# Tuning a minibinder against a Hymenobacter CBM-cenC protein

The starting design is a 68-residue helical minibinder, set against strands and neighbouring loops of a CBM-cenC domain-containing protein from Hymenobacter. All structures and binding effects here are computational predictions, with no experimental measurements behind them.

Target: MTLSVTRFAWLAVAALPLVAGCSKTEEKVAPANLITQNDFENLYGWVSATPSLTTEKAHSGRYSVKVSKDVEYGISYISLLGKASASRVQKLNVSGWVMTADPKSTASIVVQVMNPAQGNQQVFWDNIDLKKEVTKANEWTEVKKEFTLPANVEAGHELRVYMWRSGSDQPTYLDDLTITKGE

Starting binder: QNLDIPELFRVLRERLGDEELLSELTTAMGEASQEAKNEVMREFADAIERGDDAELRRISREFIEEHQ

A model of the two together, with the target as the first chain:
Amino acid sequence: MTLSVTRFAWLAVAALPLVAGCSKTEEKVAPANLITQNDFENLYGWVSATPSLTTEKAHSGRYSVKVSKDVEYGISYISLLGKASASRVQKLNVSGWVMTADPKSTASIVVQVMNPAQGNQQVFWDNIDLKKEVTKANEWTEVKKEFTLPANVEAGHELRVYMWRSGSDQPTYLDDLTITKGE
Amino acid sequence: QNLDIPELFRVLRERLGDEELLSELTTAMGEASQEAKNEVMREFADAIERGDDAELRRISREFIEEHQ
């Protein structure tokens, strides 16, 4: 019957909302260890430091994060450790793409753990020192580092990850920041 | 409120105005153990409380030398 083909096509049409419901199954595979990934095109979940968002340069898309003489901090990832991962976080892998105007005077990507219950006491501080990692001006360079948190971190401690001008007086840009839980 | 490394650098920049020193200190902080960072932060906090800018510069230079 010719209706069998038509009814099969209608079954496919009935599946159209499900299929047209975004076909995202191939694109949305995030690693199980992903804490966050930010191309700064969508700031949902980030604490905005609006002065640091720029269209001057980008590794991907239209936006990146800039620190400079007048902007000391980039947009920060901030979360309690227990909220950042369902399992204990002992190691973090942080990567991003950076560009600097002067490799000898550049910024830092900071990984910091604070204890809010004790007046924001610093539990951990470490960095990716971009002065050590970036050798060429005005080129996007991928930087990455694994951080081992101290044994005394707790789910109620607050993880902060951000770009920081520190002692730099030249512009530095960050894009495509990725934070994953290590083993 | 406890002093953390970014707040220390805000104070050092305000009082010393020496961006090269701060750049070298950033590197030293990244190289130092967490225990060494905790100890030097206590030294900085004491010097800040006393308003002793010469001591802030001395602590910075010594820490840089130890961790390069």

The binder's N-terminal loop and first helix lie along the target's Gln122, Trp125 and Trp164. Its second helix reaches Lys131 and Lys132, and its third meets Phe124 and Trp125. Each variant is built on and compared with the best design so far, the incumbent.

## I5L

The binder's Ile5, in the first helix, rests against the target's Gln122, Trp125 and Trp164, and its backbone hydrogen-bonds to Gln122. With leucine, the design ranks far lower and has no reliable placement. The two residues are equally large and greasy, so shape probably matters here.

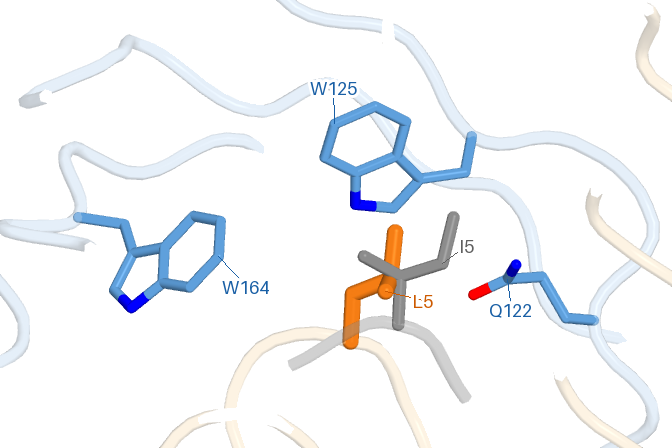
I5L beside Gln122, Trp125 and Trp164, with the old side chain gray, the new one orange and target residues blue. Here and below, any dashes link polar atoms that lie close in one sampled model; the text follows the consensus of the predictions, so the two can differ.

## F9E + E31W

The binder's Phe9 leans on the target's Trp164, while Glu31 in the second helix forms a salt bridge with Lys132. Replacing both is predicted to weaken binding sharply, leaving the pose uncertain. Losing either the aromatic contact or the charge pair could be responsible.

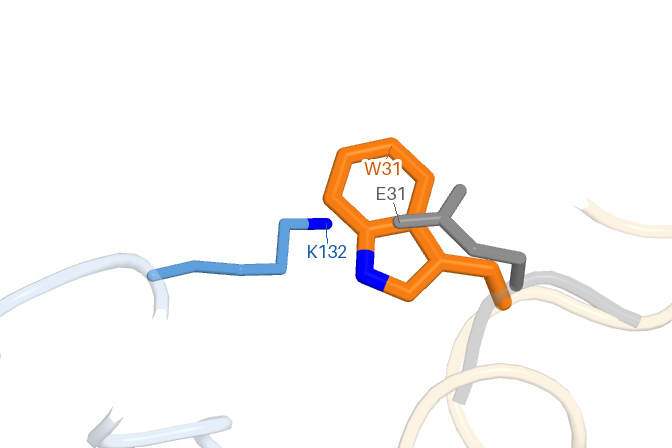
E31W near Lys132, with the variant laid onto the earlier pose.

## I5W + K37Y

Both Ile5 and the third helix's Lys37 touch the target's Trp125. This variant ranks far lower, with no dependable binding mode. Two new rings may crowd the tryptophan, though their effects cannot be separated.

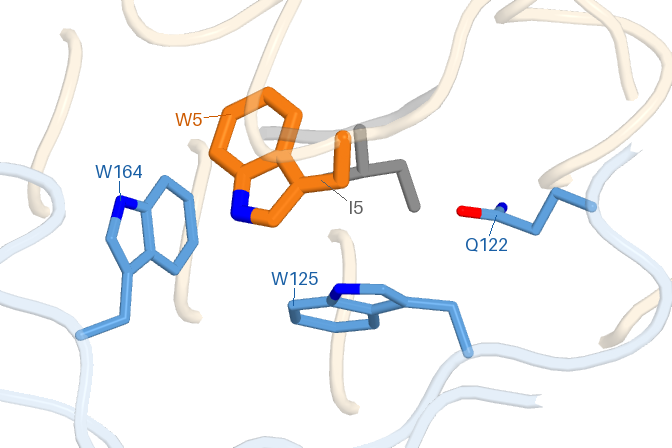
I5W overlaid on the earlier pose, with Gln122, Trp125 and Trp164.

## F9H + S23N

Phe9 contacts the target's Trp164, and Ser23 in the second helix hydrogen-bonds to Lys131. The pair is predicted to strengthen binding and becomes the incumbent.

His9 keeps Trp164 and adds Ser166, plausibly because a polar ring suits a spot between an aromatic and a hydroxyl. Asn23 gives up Lys131 to lie against Thr106. Elsewhere, the binder's Asn2 moves its hydrogen bond from the backbone of Gln118 to that of Gly119. Neither mutation can claim the gain alone.

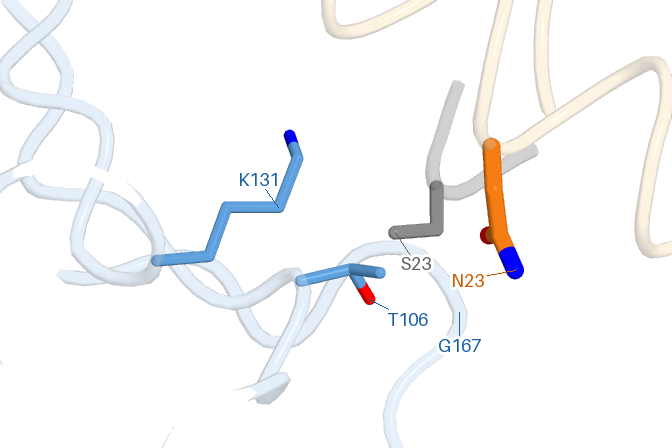
S23N with Thr106, Lys131 and Gly167.

## D4E + Q34N

Asp4, in the binder's opening loop, hydrogen-bonds to the target's Gln112 and touches Gln122. Gln34, in the third helix, sits against Phe124 and hydrogen-bonds to the Trp125 backbone. The variant falls far below the incumbent and cannot be placed with confidence. Both swaps preserve chemistry but alter length, suggesting that at least one position needs an exact reach.

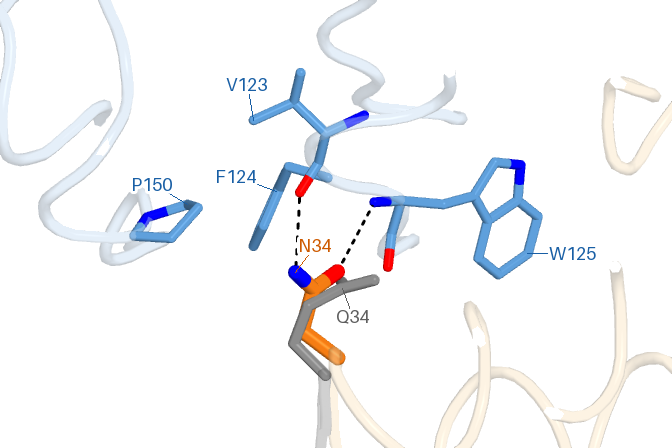
Q34N beside Val123, Phe124, Trp125 and Pro150.

## M29V

Met29, in the second helix, only grazes the target's Trp125. Valine is predicted to weaken binding greatly. It does contact Trp125, so the contacts leave the drop unexplained. Branching close to the backbone may suit this helix less well than flexible methionine does.

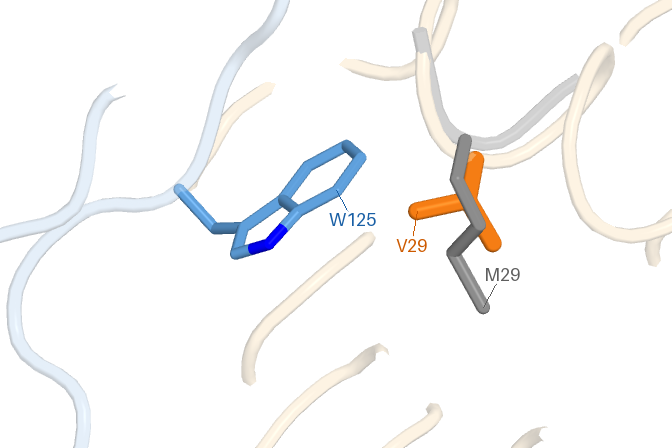
M29V next to Trp125.

## T27E + N38D

The second helix's Thr27 hydrogen-bonds to the target's Lys131, while Asn38 in the third has no consistent partner. The variant ranks higher, and both mutations are carried forward.

Glu27 forms a salt bridge with Lys131, despite lying near the like-charged Asp129. Asp38 still makes no lasting contact. The new charge pair is a plausible explanation, but Asp38 could contribute indirectly.

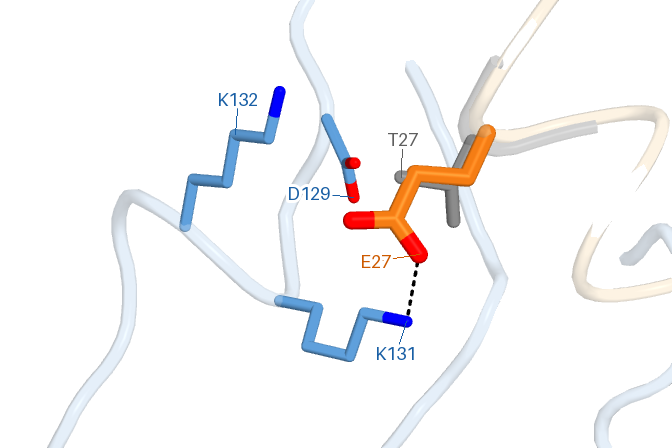
T27E among Asp129, Lys131 and Lys132.

## D4Y

In this incumbent, Asp4 hydrogen-bonds to the target's Gln112 and nestles against Met114 and Gln122. Tyrosine brings a steep fall in rank and no trustworthy pose. Taken with the earlier glutamate variant, this suggests a site suited to a short polar side chain.

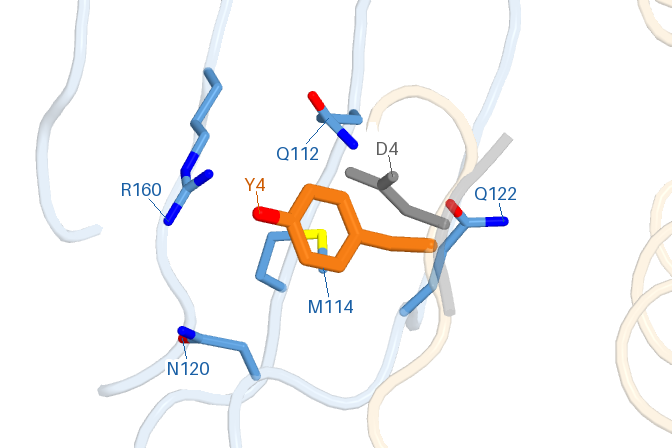
D4Y with Gln112, Met114, Asn120, Gln122 and Arg160.

## N2Q + R13W

The binder's Asn2 touches the target's Gly119, and Arg13 in the first helix sits near another positive charge, Arg165. Predicted binding weakens severely, and the placement becomes unreliable. Any relief from charge repulsion appears to be outweighed by other costs.

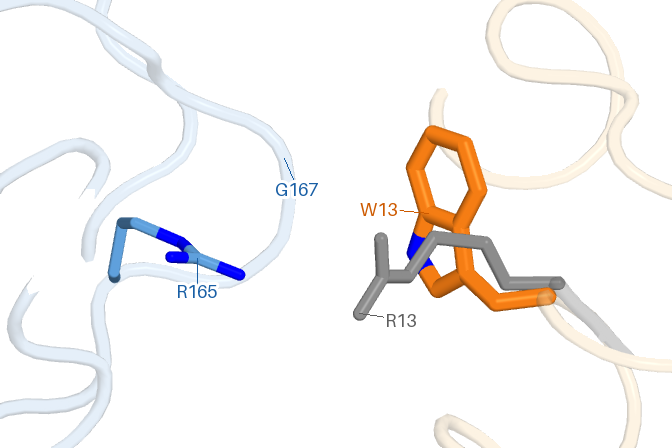
R13W near Arg165 and Gly167, superimposed on the earlier pose.

## N23A

Asn23 lies against the target's Thr106. Trimming it to alanine ranks lower. Ala23 still touches Thr106, but the binder's Pro6 loses Trp164 while Arg13 gains a salt bridge to Glu72. Asparagine may help set how the helices sit.

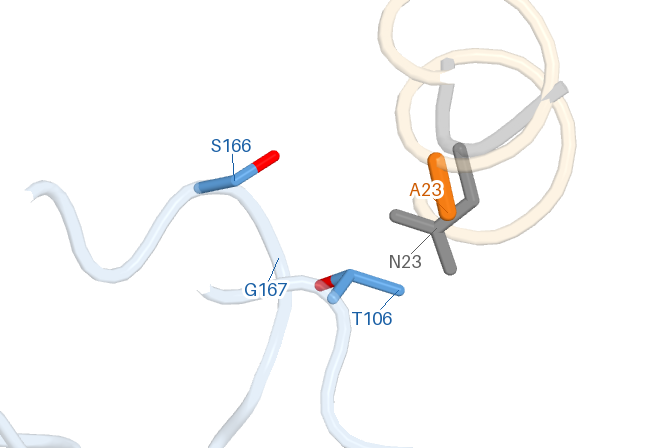
N23A with Thr106, Ser166 and Gly167.

## H9F + N23L

His9 touches the target's Trp164 and Ser166, and Asn23 touches Thr106. Restoring phenylalanine while introducing leucine is predicted to weaken binding substantially.

Phe9 retains only Trp164, and Leu23 shifts to Gly167 and Ser168. The binder's Thr26 trades Trp164 for a hydrogen bond to Ser166, and salt bridges appear from Arg13 to the target's Glu72 and from Glu19 to its Arg165. These additions apparently cannot offset the altered packing.

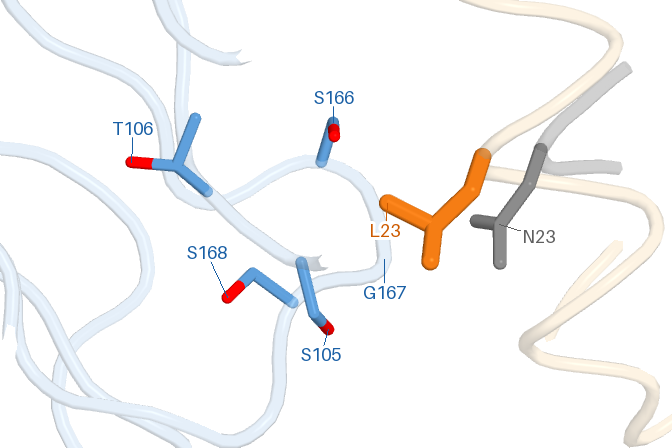
N23L beside Ser105, Thr106, Ser166, Gly167 and Ser168.

## N23H + E31Q

Asn23 meets the target's Thr106, and Glu31 pairs with Lys132. The result ranks far lower. His23 keeps Thr106, but neutral Gln31 only brushes Lys132, and the binder's Thr26 loses Trp164. The missing salt bridge is one suspect and the bulkier histidine another.

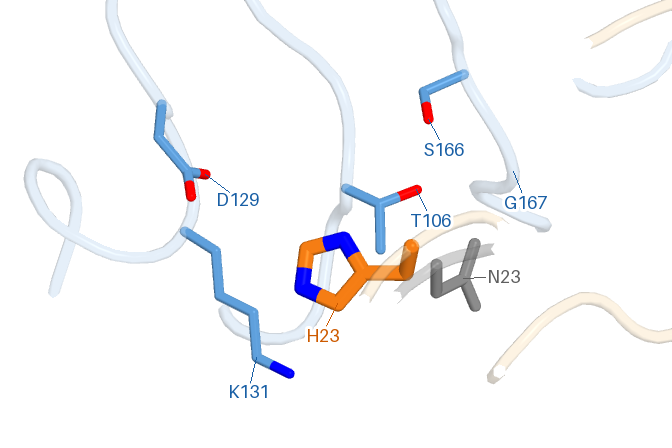
N23H with Thr106, Asp129, Lys131, Ser166 and Gly167.

## N2Q

Here Asn2, which touches the target's Gly119, changes alone. Predicted binding is essentially unchanged, and the incumbent stays. Gln2 makes a backbone-to-backbone hydrogen bond with Gly119 and also touches Asn120 and Gln121, to no evident benefit. This points to R13W as the likely problem in the earlier pair.

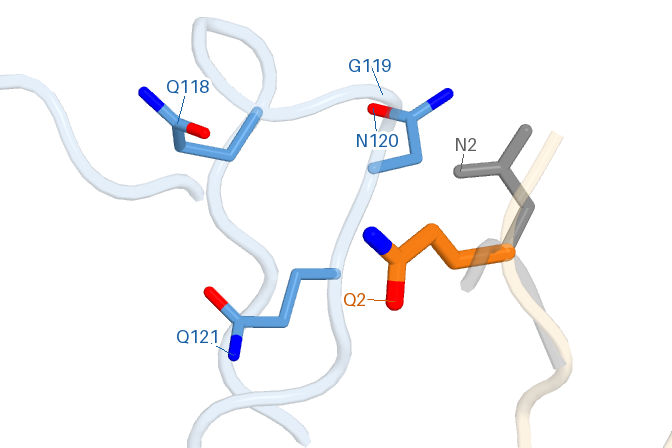
N2Q along Gln118, Gly119, Asn120 and Gln121.

## T26V

Thr26, in the second helix, rests on the target's Trp164. Valine is predicted to strengthen binding, giving a new incumbent. The contact stays the same, but a methyl replaces the hydroxyl in a side chain of nearly identical shape. The nonpolar surface probably suits the tryptophan ring better.

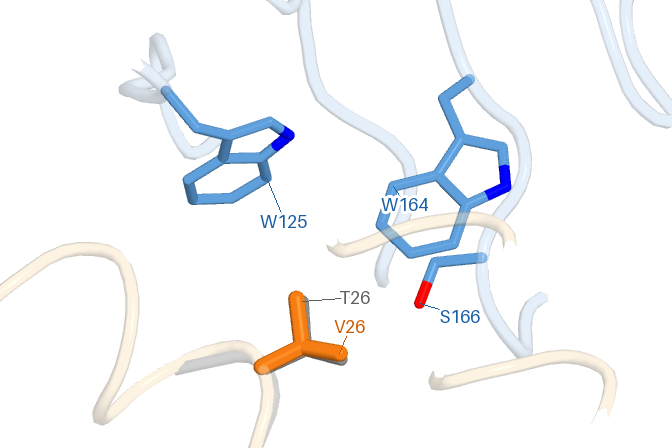
T26V with Trp125, Trp164 and Ser166.

## M29T

Met29 now lies against the target's Trp125. Threonine ranks far lower. It still touches Trp125, though the binder's His9 loses Ser166. Like valine, threonine is short and branched at its first side-chain carbon, which may disturb the helix or its packing.

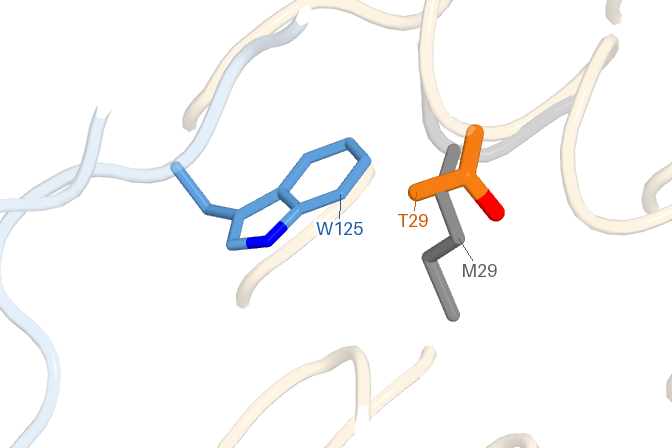
M29T next to Trp125.

## E31Q + Q34E

Glu31 pairs with the target's Lys132, while Gln34 contacts Phe124 and the Trp125 backbone. Exchanging them is predicted to weaken binding drastically, and no convincing pose emerges. Net charge is unchanged, so location seems to matter: Gln31 cannot form a salt bridge, and Glu34 lacks the amide's hydrogen-bond donor.

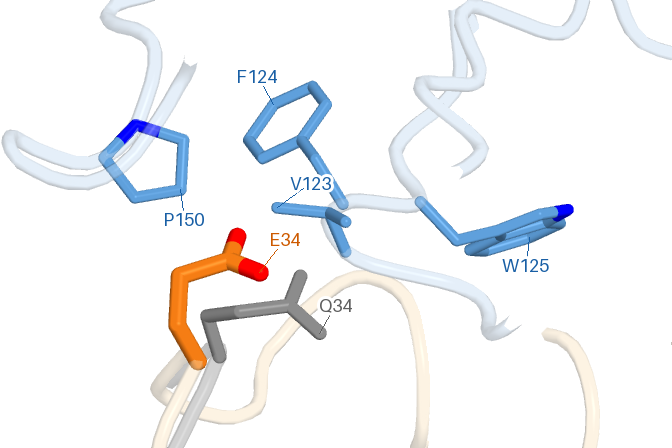
Q34E laid onto the earlier pose, with Val123, Phe124, Trp125 and Pro150.

## E31G + Q34A

The same two residues, partners of the target's Lys132, Phe124 and Trp125, are now cut back. This variant ranks far lower. Neither replacement maintains contact with the target, and glycine may also loosen the second helix.

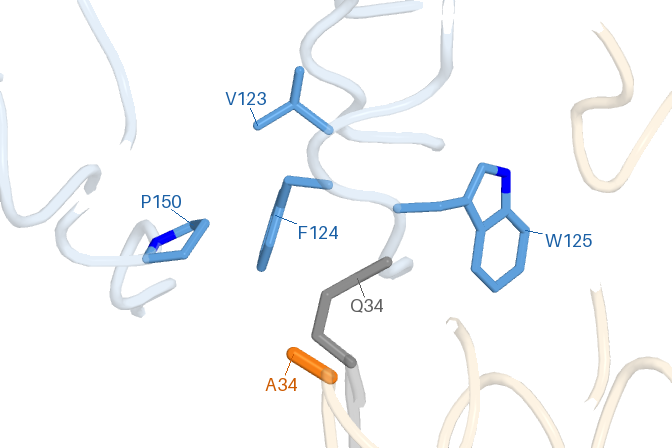
Q34A beside Val123, Phe124, Trp125 and Pro150.

## N2L + M29I

Asn2 hydrogen-bonds to the target's Gly119 backbone, and Met29 touches Trp125. The combination is predicted to weaken binding, so it is not kept. Leu2 finds no stable partner, Ile29 keeps Trp125, and the binder's Asp4 loses Gln122. Either the missing amide or another branched residue at position 29 could explain the decline.

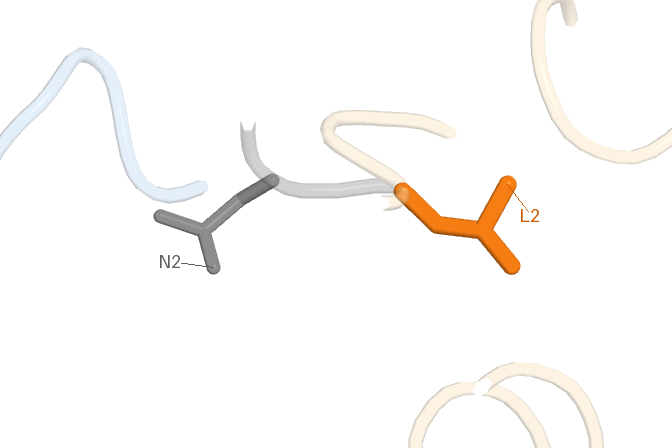
N2L, with the old binder laid onto the new pose and no target residue close enough to draw.

## The resulting design

The best design carries F9H + S23N + T26V + T27E + N38D. It ranks far higher than the start, and its interface is predicted with confidence.

Final binder: QNLDIPELHRVLRERLGDEELLNELVEAMGEASQEAKDEVMREFADAIERGDDAELRRISREFIEEHQ

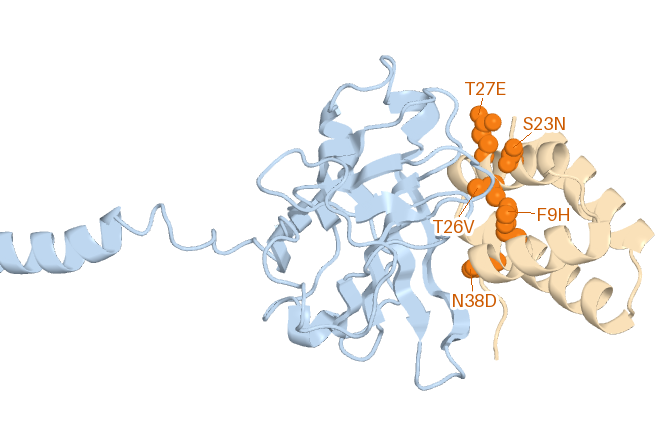
The final complex, with the target pale blue, the binder pale orange and side chains that differ from the start as orange spheres.

## What this target wants

The predictions favor well-fitted cover for the target's two exposed tryptophans. The binder's Ile5, Met29 and Lys37 meet Trp125, while Pro6, His9 and Val26 meet Trp164. Single mutations support isoleucine over leucine at 5, a small nonpolar side chain at 26, and long, flexible methionine at 29.

Around that core, the models prefer polar residues of the right length: Asp4 for the target's Gln112, Asn23 beside Thr106, and Gln34 for the Trp125 backbone. Glutamates at 27 and 31 complement Lys131 and Lys132. The case for His9, Glu27, Glu31 and Gln34 rests on paired mutations, so it is less certain. Position 2 accepts either asparagine or glutamine.

The predictions argue against large aromatics at 4, 5 and 13, short branched residues at 29, and removing the charge at 31, although several of those changes were only tried in pairs. Extra contacts alone do not earn a higher rank, and even a conservative swap can cost the modelled pose.